The target is ATP synthase subunit delta, from the FCB group.

Target sequence: MNAPEVVRRYAATLLEAAAELKSEAQVQADVERLQATLEVSAELSSCLRNRLMDSQVHRSLLESLFAGKVQPLTLNFLLLLAERRRAGLLPEILAAFTDLFDARQGILQAEVRSAVELSEEQREQLRQRLEVYTGKQVRLSARVDSSLKGGAIAQVGDTVFDGSLVRHLQRLQEQLAGALATHR

Starting minibinder: MTKEEFLKLFEESLEEVKEFAERSDGSEEDELKGEAYSIVISLGKEYVNSDDEEELERAINLIRNYRKEFQ

This is the structural model for those sequences.
Amino acid sequence: MNAPEVVRRYAATLLEAAAELKSEAQVQADVERLQATLEVSAELSSCLRNRLMDSQVHRSLLESLFAGKVQPLTLNFLLLLAERRRAGLLPEILAAFTDLFDARQGILQAEVRSAVELSEEQREQLRQRLEVYTGKQVRLSARVDSSLKGGAIAQVGDTVFDGSLVRHLQRLQEQLAGALATHR
Amino acid sequence: MTKEEFLKLFEESLEEVKEFAERSDGSEEDELKGEAYSIVISLGKEYVNSDDEEELERAINLIRNYRKEFQ
């Protein structure tokens, strides 16, 4: 079985359907909700990966958890995955969908590695500063990298910012705000 | 207003999937291609009873556009 090709095919098919049905943004919001649920529930993730389970069990579980909570297109897609014995690929399919969605929308993906976990407020401030700097929408993901001795590293596309990232972006943002105020 | 058109498209698309499977040599690539088309048909089919004519038309276009790329 060629799992990377299957993952890509399902993700692309869902995105094309969402685009035609003019529900791309709503489906991406559902994808984010599903990813968050899978991240906090190892039991759900393990259940979906259990290949000995009857496909009807996967279908019933997904319907029970998500009916009325996601778009009809999203729900129907989940049920089709179960029927085709592909429920175990859901995390990978969701990630691939986000990659394709971001590419279509011109959203830059940024990864931040830090010695300690960033707060939600710190993540949002960094995301906003990166958006000002790049002039584009940014999707920020963060992970802890204990090998860092302090500070943070951000990668936006091919560009890497070192451990002075927050301070550098703060100074740039302040300079731009001052420049805009004098252009009036 | 386009429900009859949808049912005709749905039946034609199912026949095309069947014909593709008969022509296929059973390769993994062909199986995935046929599966993707079947997924598109199934996703579109869920809108057959939509009271929103624009929604139904978009579902028809989804199948029609994928059909072109499939064949």

Every structure we discuss, and every verdict on binding, comes from prediction rather than measurement.

## Candidate 1

We begin with two replacements in the binder, glutamate 28 to aspartate and glutamate 46 to glutamine. In simulations of the complex, this candidate is predicted to bind more favorably than the starting design.

Position 28 lies in a loop, where the shorter aspartate still touches the target's Met1 but gives up a hydrogen bond to the backbone of Asn2. On helix 2, Glu46 simply rests against the target's Asn76. Glutamine, whose amide can donate hydrogen bonds, makes them to Asn76 and to the backbone of the target's Pro72. That may be the gain, though we cannot separate the two replacements. Both go forward into the running best.

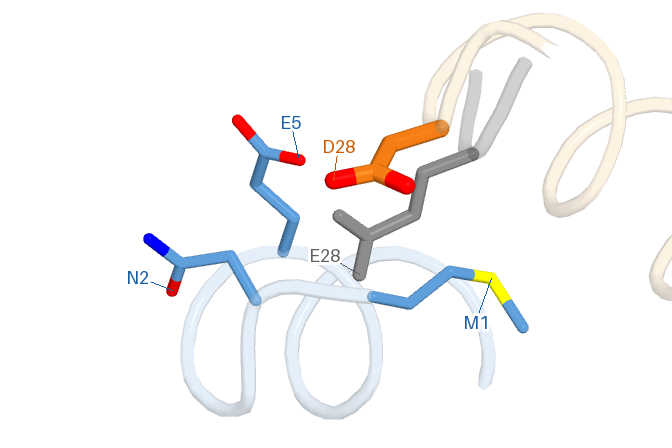
Glutamate 28 to aspartate, with the old side chain gray, the new one orange, and the target's Met1, Asn2 and Glu5 blue. Here and below, any dashes link polar atoms that lie close in one sampled model; only those that persist from model to model count as bonds in the text.

## Candidate 2

Now take glutamate 35 to leucine with isoleucine 39 to tyrosine, both on helix 2. The pair is predicted to weaken binding greatly.

In the running best, Glu35 hydrogen-bonds to the target's Tyr10 and forms salt bridges with its Arg84 and Arg86, while Ile39 nestles against the target's Tyr10, Thr13 and Arg84. Leucine has no charge to offer those arginines, and tyrosine may be too bulky. This is inference, because the candidate cannot be placed reliably on the target.

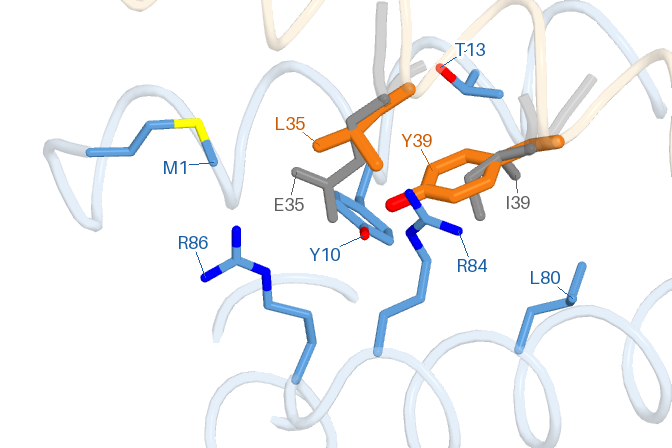
Glutamate 35 to leucine and isoleucine 39 to tyrosine, overlaid on the earlier pose near the target's Tyr10, Thr13, Arg84 and Arg86.

## Candidate 3

With isoleucine 39 to glutamate and tyrosine 47 to phenylalanine, the modelled binder appears to hold the target far less tightly.

No dependable pose emerges, so we reason from the old contacts. Glutamate would put a charge where Ile39 offers a nonpolar surface to the target's Tyr10, and stripping water from a charge is costly. Farther along helix 2, phenylalanine keeps the ring that meets the target's Leu21. It looks the milder change, but it is not tested alone.

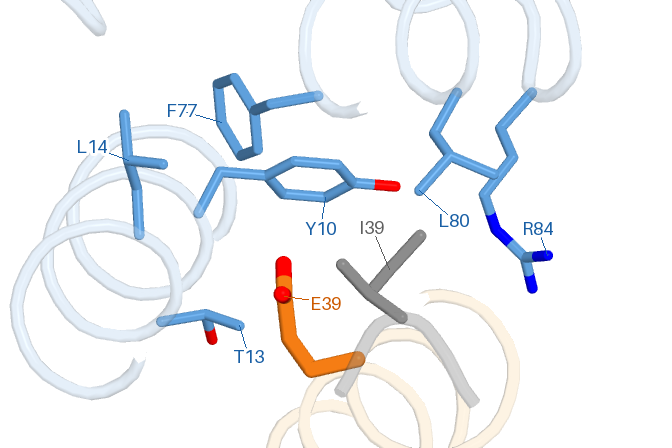
Isoleucine 39 to glutamate, overlaid on the earlier pose among the target's Tyr10, Thr13, Phe77 and Leu80.

## Candidate 4

Here is a single replacement, glutamate 35 to aspartate. The candidate's predicted affinity falls sharply.

Notice that the charge is the same, and the side chain is just one methylene shorter. Yet the binder no longer has a well-defined position on the target. Presumably glutamate's length lets it engage the target's Tyr10, Arg84 and Arg86 while the rest of helix 2 sits comfortably.

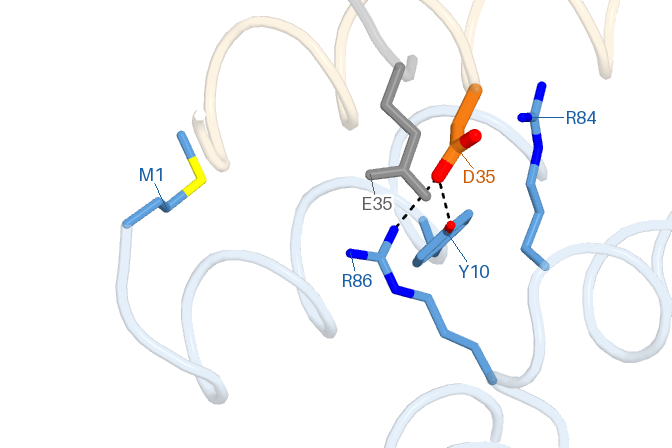
Glutamate 35 to aspartate, beside the target's Tyr10, Arg84 and Arg86.

## Candidate 5

Next we have methionine 1 to serine together with glutamate 35 to aspartate. In simulations, this candidate is predicted to bind far less favorably than the running best.

The binder's own Met1 has no lasting contact with the target, so there is little for serine to disturb. The pose is again uncertain, and we have just seen that aspartate 35 is enough to cause such a loss.

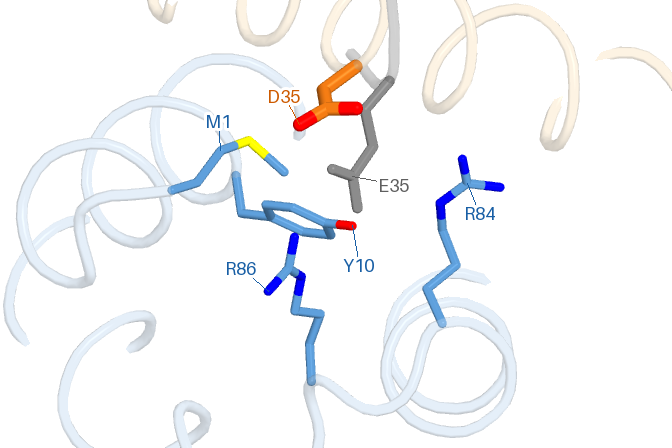
Glutamate 35 to aspartate, overlaid on the earlier pose near the target's Tyr10, Arg84 and Arg86.

## Candidate 6

On helix 3, changing arginine 58 to serine and alanine 59 to serine greatly weakens computed binding.

The long side chain of Arg58 lies against the target's Leu21 and Lys22, and Ala59 just grazes that leucine. Small, polar serines would probably cover this patch poorly, and they tend to make a helix less stable. Without a trustworthy pose, we cannot tell which effect matters.

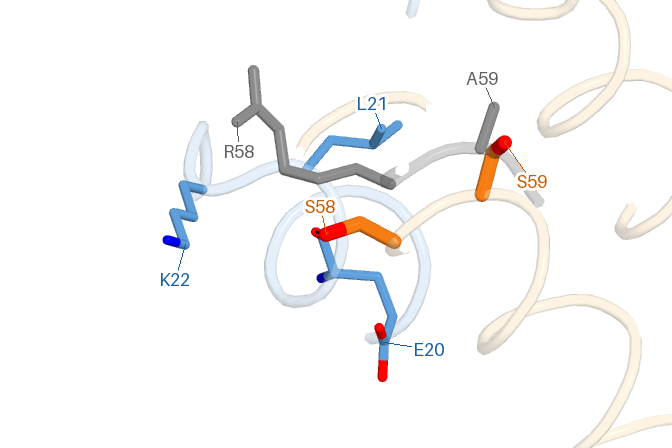
Arginine 58 and alanine 59, each changed to serine, near the target's Glu20, Leu21 and Lys22.

## Candidate 7

With aspartate 28 to valine and leucine 62 to asparagine, the binder is predicted to hold on much less tightly.

Asp28 touches the target's Met1 from the loop, and Leu62, on helix 3, leans on the target's Ala17 and Glu20. A short, polar asparagine seems a poor partner for an alanine's methyl group. The candidate has no convincing placement, though, and valine may share the blame.

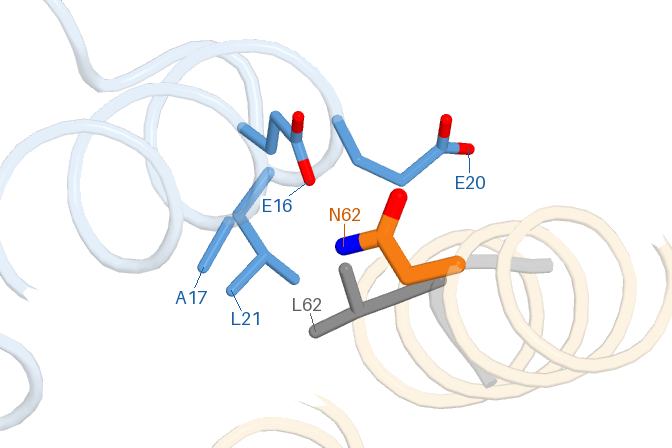
Leucine 62 to asparagine, overlaid on the earlier pose near the target's Ala17, Glu20 and Leu21.

## Candidate 8

Consider alanine 36 to glutamate with asparagine 65 to lysine. Predicted affinity for the target increases.

On helix 2, Ala36 merely touches the target's Arg9, whereas glutamate forms a salt bridge with it and also reaches Thr13. On helix 3, Asn65 hydrogen-bonds to the target's Glu20, whereas lysine makes salt bridges to both Glu16 and Glu20. Each replacement meets a target charge with its opposite, which plausibly explains the gain, although their separate shares are unknown. Both join the running best.

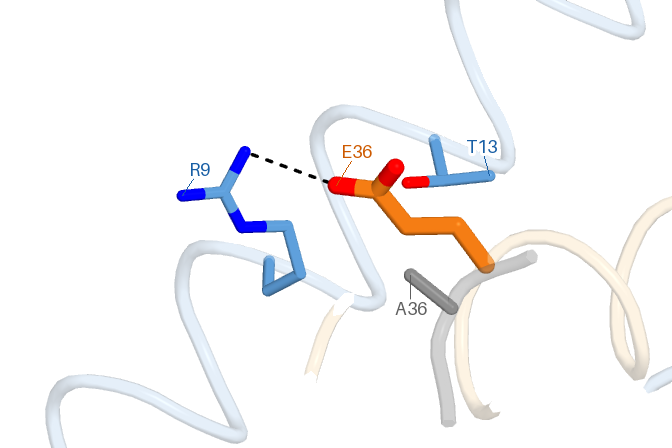
Alanine 36 to glutamate, beside the target's Arg9 and Thr13.

## Candidate 9

Now we change leucine 43 to alanine, on helix 2. In the simulated complex, this candidate is predicted to bind more favorably than the running best.

Leucine touches the target's Leu14, Leu21 and Leu73, and alanine keeps only Leu73, so the local contacts do not explain the result. Elsewhere, though, the binder's loop gains backbone hydrogen bonds, from Ser24 to the target's Arg84 and from Gly26 to its Arg86. Perhaps the smaller side chain lets the whole binder settle differently. Ala43 is carried forward.

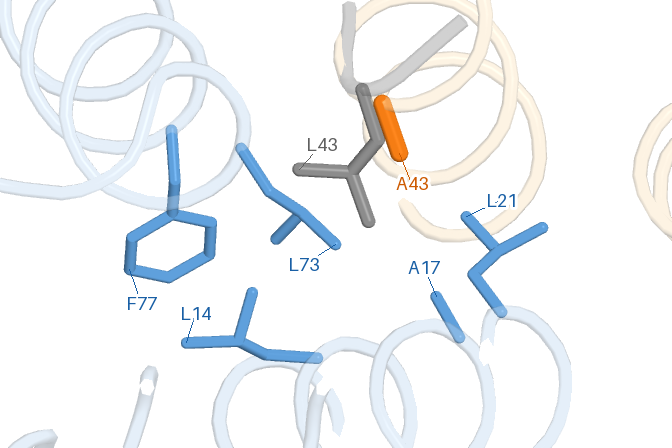
Leucine 43 to alanine, among the target's Leu14, Leu21, Leu73 and Phe77.

## Candidate 10

Glutamate 35 to aspartate, paired with serine 38 to threonine, is predicted to weaken binding.

In this background, Asp35 does reach the target's Tyr10, Arg84 and Arg86. A turn along helix 2, Thr38 touches the target's Leu80, as serine does. But the backbone hydrogen bonds from the binder's Ser24 and Gly26 disappear, and new salt bridges elsewhere apparently do not compensate.

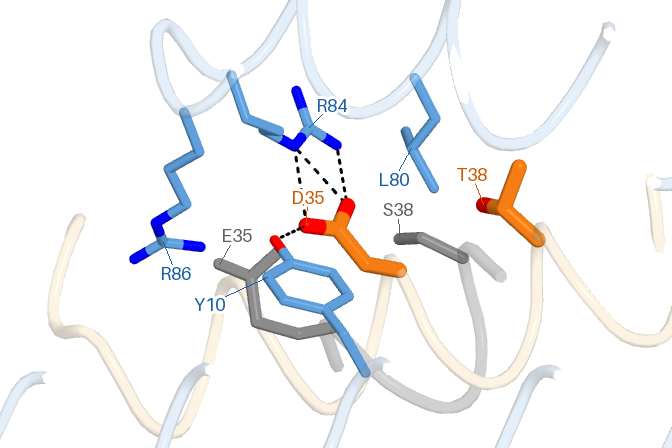
Glutamate 35 to aspartate and serine 38 to threonine, near the target's Tyr10, Leu80, Arg84 and Arg86.

## Candidate 11

With glutamate 35 to aspartate alone, the modelled binder appears to hold the target less tightly than the running best.

So the loss does not require threonine 38. Aspartate keeps glutamate's partners and also presses against the target's Leu80 and Arg84, while the binder's loop again loses its backbone hydrogen bonds. We might infer that the shorter acid reaches the arginines only by rearranging its surroundings.

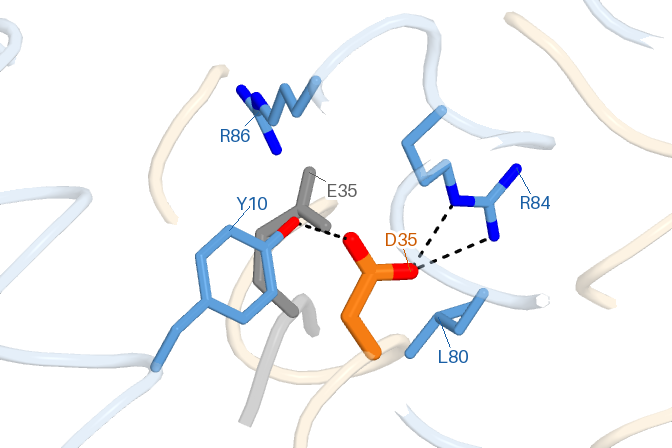
Glutamate 35 to aspartate, with the target's Tyr10, Leu80, Arg84 and Arg86.

## Candidate 12

This candidate combines glutamate 35 to aspartate with tyrosine 66 to phenylalanine. Its computed affinity decreases.

On helix 3, phenylalanine still lies against the target's Thr13 and Glu16, but without a hydroxyl it cannot hydrogen-bond to Glu16. Asp35 behaves as it does alone. Since that replacement already costs something, we cannot say what the hydroxyl is worth.

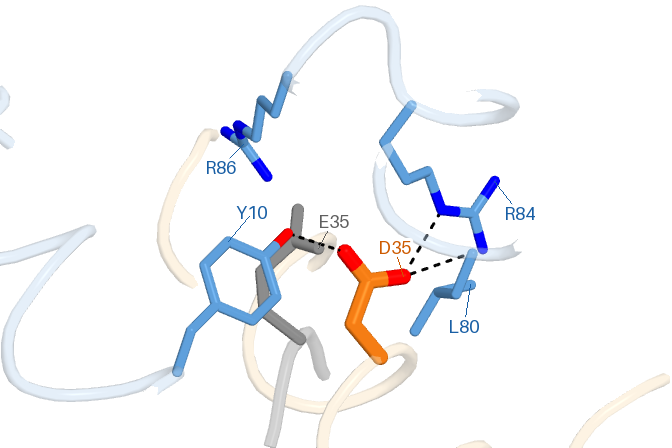
Glutamate 35 to aspartate, shown against the target's Tyr10, Leu80, Arg84 and Arg86.

## Candidate 13

Take leucine 32 to isoleucine with glutamate 35 to alanine. From the simulations, the candidate is expected to bind far less favorably than the running best.

Leu32, early in helix 2, fits against the target's Met1, Val6 and Arg9, and isoleucine would present a different shape. Alanine removes the acid that engages the target's Tyr10, Arg84 and Arg86. That seems the likelier cause, but there is no reliable pose to inspect.

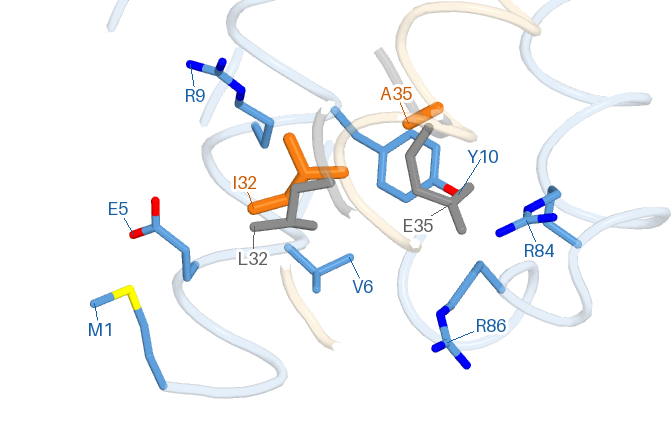
Leucine 32 to isoleucine and glutamate 35 to alanine, near the target's Val6, Arg9, Tyr10, Arg84 and Arg86.

## Candidate 14

Changing glycine 26 to tyrosine and tyrosine 66 to threonine weakens predicted binding by a wide margin.

Neither new residue keeps a steady hold on the target. The loop loses its backbone hydrogen bonds to the target's Arg84 and Arg86, perhaps because it needs glycine's flexibility. Threonine, meanwhile, seems too short to replace a ring that covers the target's Thr13 and Glu16.

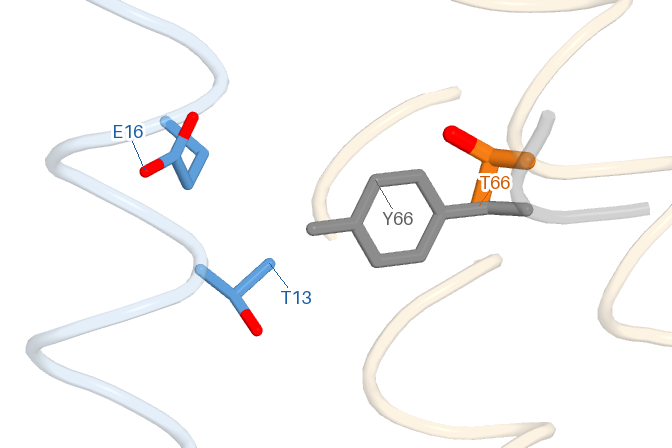
Tyrosine 66 to threonine, near the target's Thr13 and Glu16.

## Candidate 15

With alanine 21 to leucine and glutamate 36 to arginine, the binder is expected to hold the target far less tightly.

Arg36 still touches the target's Thr13, but the salt bridge to its Arg9 gives way to two positive charges side by side. Repulsion is the natural reading. On helix 1, however, the binder's new Leu21 also loses alanine's faint contact with the target's Arg84, and the binder's nearby loop sheds its backbone hydrogen bonds, so both replacements may contribute.

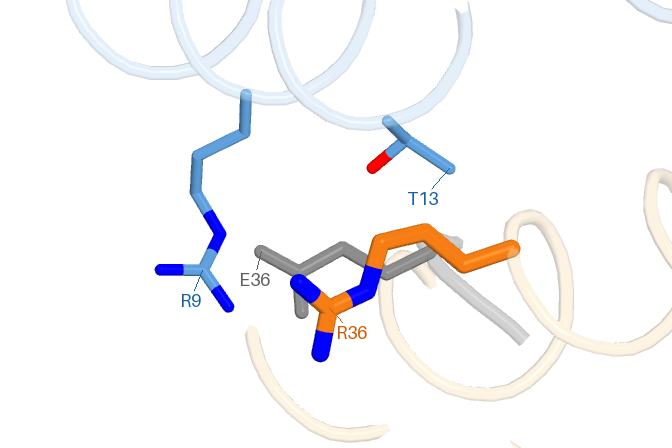
Glutamate 36 to arginine, beside the target's Arg9 and Thr13.

## Candidate 16

Here we have isoleucine 39 to arginine and tyrosine 47 to aspartate. Predicted affinity drops steeply.

In the running best, Ile39 sits among the target's Tyr10, Thr13, Phe77 and Leu80, and Tyr47 rests on the target's Leu21. Both replacements would bring charge onto largely nonpolar surfaces. That probably explains the loss, though the resulting pose is too uncertain to confirm it.

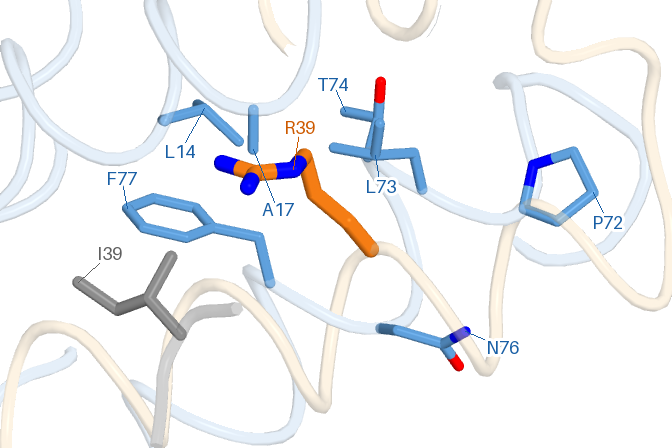
Isoleucine 39 to arginine, overlaid on the earlier pose near the target's Leu14, Leu73, Asn76 and Phe77.

## Candidate 17

Now consider serine 24 to valine with arginine 58 to glutamate. In the simulated complex, this candidate is predicted to bind much less favorably than the running best.

Glu58 forms a salt bridge with the target's Lys22, which arginine only leans on. But Val24 loses serine's hydrogen bonds to the target's Arg84, and the binder's Gly26 lets go of the target's Arg86. The loop's losses may outweigh the new charge pair, or position 58 may itself prefer arginine.

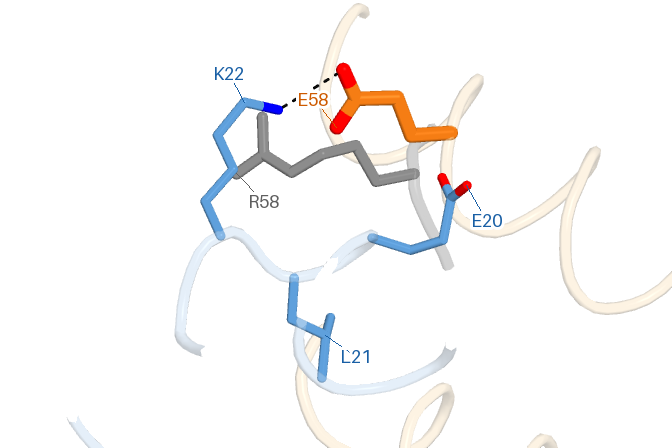
Arginine 58 to glutamate, near the target's Glu20, Leu21 and Lys22.

## Candidate 18

Glycine 26 to tyrosine, together with glutamine 46 to methionine, greatly weakens computed binding.

By now Gln46 only brushes the target, and methionine makes fuller contact with the target's Leu21 and Pro72. Yet the binder's loop again loses its backbone hydrogen bonds to the target's Arg84 and Arg86. Both candidates carrying Tyr26 show this, which casts suspicion on it without isolating it.

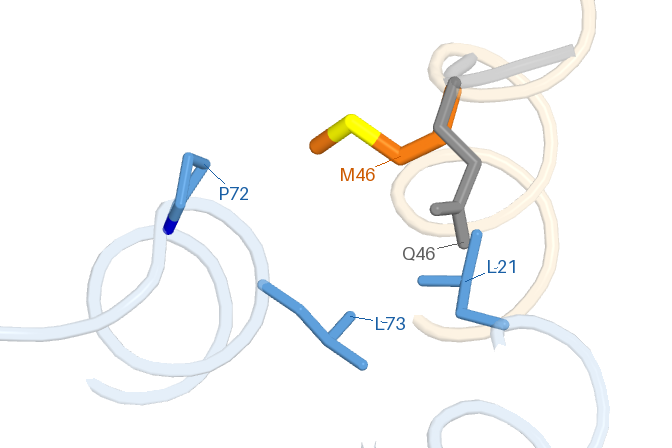
Glutamine 46 to methionine, with the old binder overlaid on the new pose near the target's Leu21, Pro72 and Leu73.

## What this target wants

The overall best is candidate 9, which has a confidently modelled interface and is predicted to bind far better than the start. It carries glutamate 28 to aspartate, alanine 36 to glutamate, leucine 43 to alanine, glutamate 46 to glutamine and asparagine 65 to lysine.

Its sequence: MTKEEFLKLFEESLEEVKEFAERSDGSDEDELKGEEYSIVISAGKQYVNSDDEEELERAINLIRKYRKEFQ

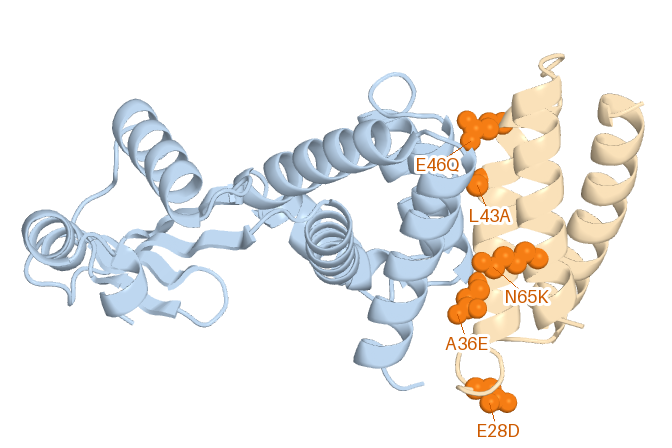
The whole final complex, with the target pale blue, the binder pale orange, and side chains that differ from the start as orange spheres.

The predictions favor a nonpolar center flanked by matched charges. At the center is the binder's Ile39, against the target's Tyr10, Thr13, Phe77 and Leu80, with a small alanine preferred over leucine at position 43. The binder's Leu32, Tyr47, Arg58, Leu62 and Tyr66 extend the contact surface, although each is only ever changed alongside another residue.

Among the charges, the clearest preference is for glutamate at 35, facing the target's Tyr10, Arg84 and Arg86. The predictions also favor, as a pair, an acid at 36 opposite the target's Arg9 and a lysine at 65 opposite its Glu16. In the binder's loop, they favor keeping Ser24 and Gly26, whose backbone engages the same arginines as Glu35.

They argue against shortening or neutralizing Glu35 and, on the evidence of paired replacements, against charge or bulk at 39, a positive charge at 36, and larger nonpolar or aromatic side chains at 24 and 26. On this target, they favor keeping the whole arrangement around Arg84 and Arg86 intact over adding a contact somewhere else.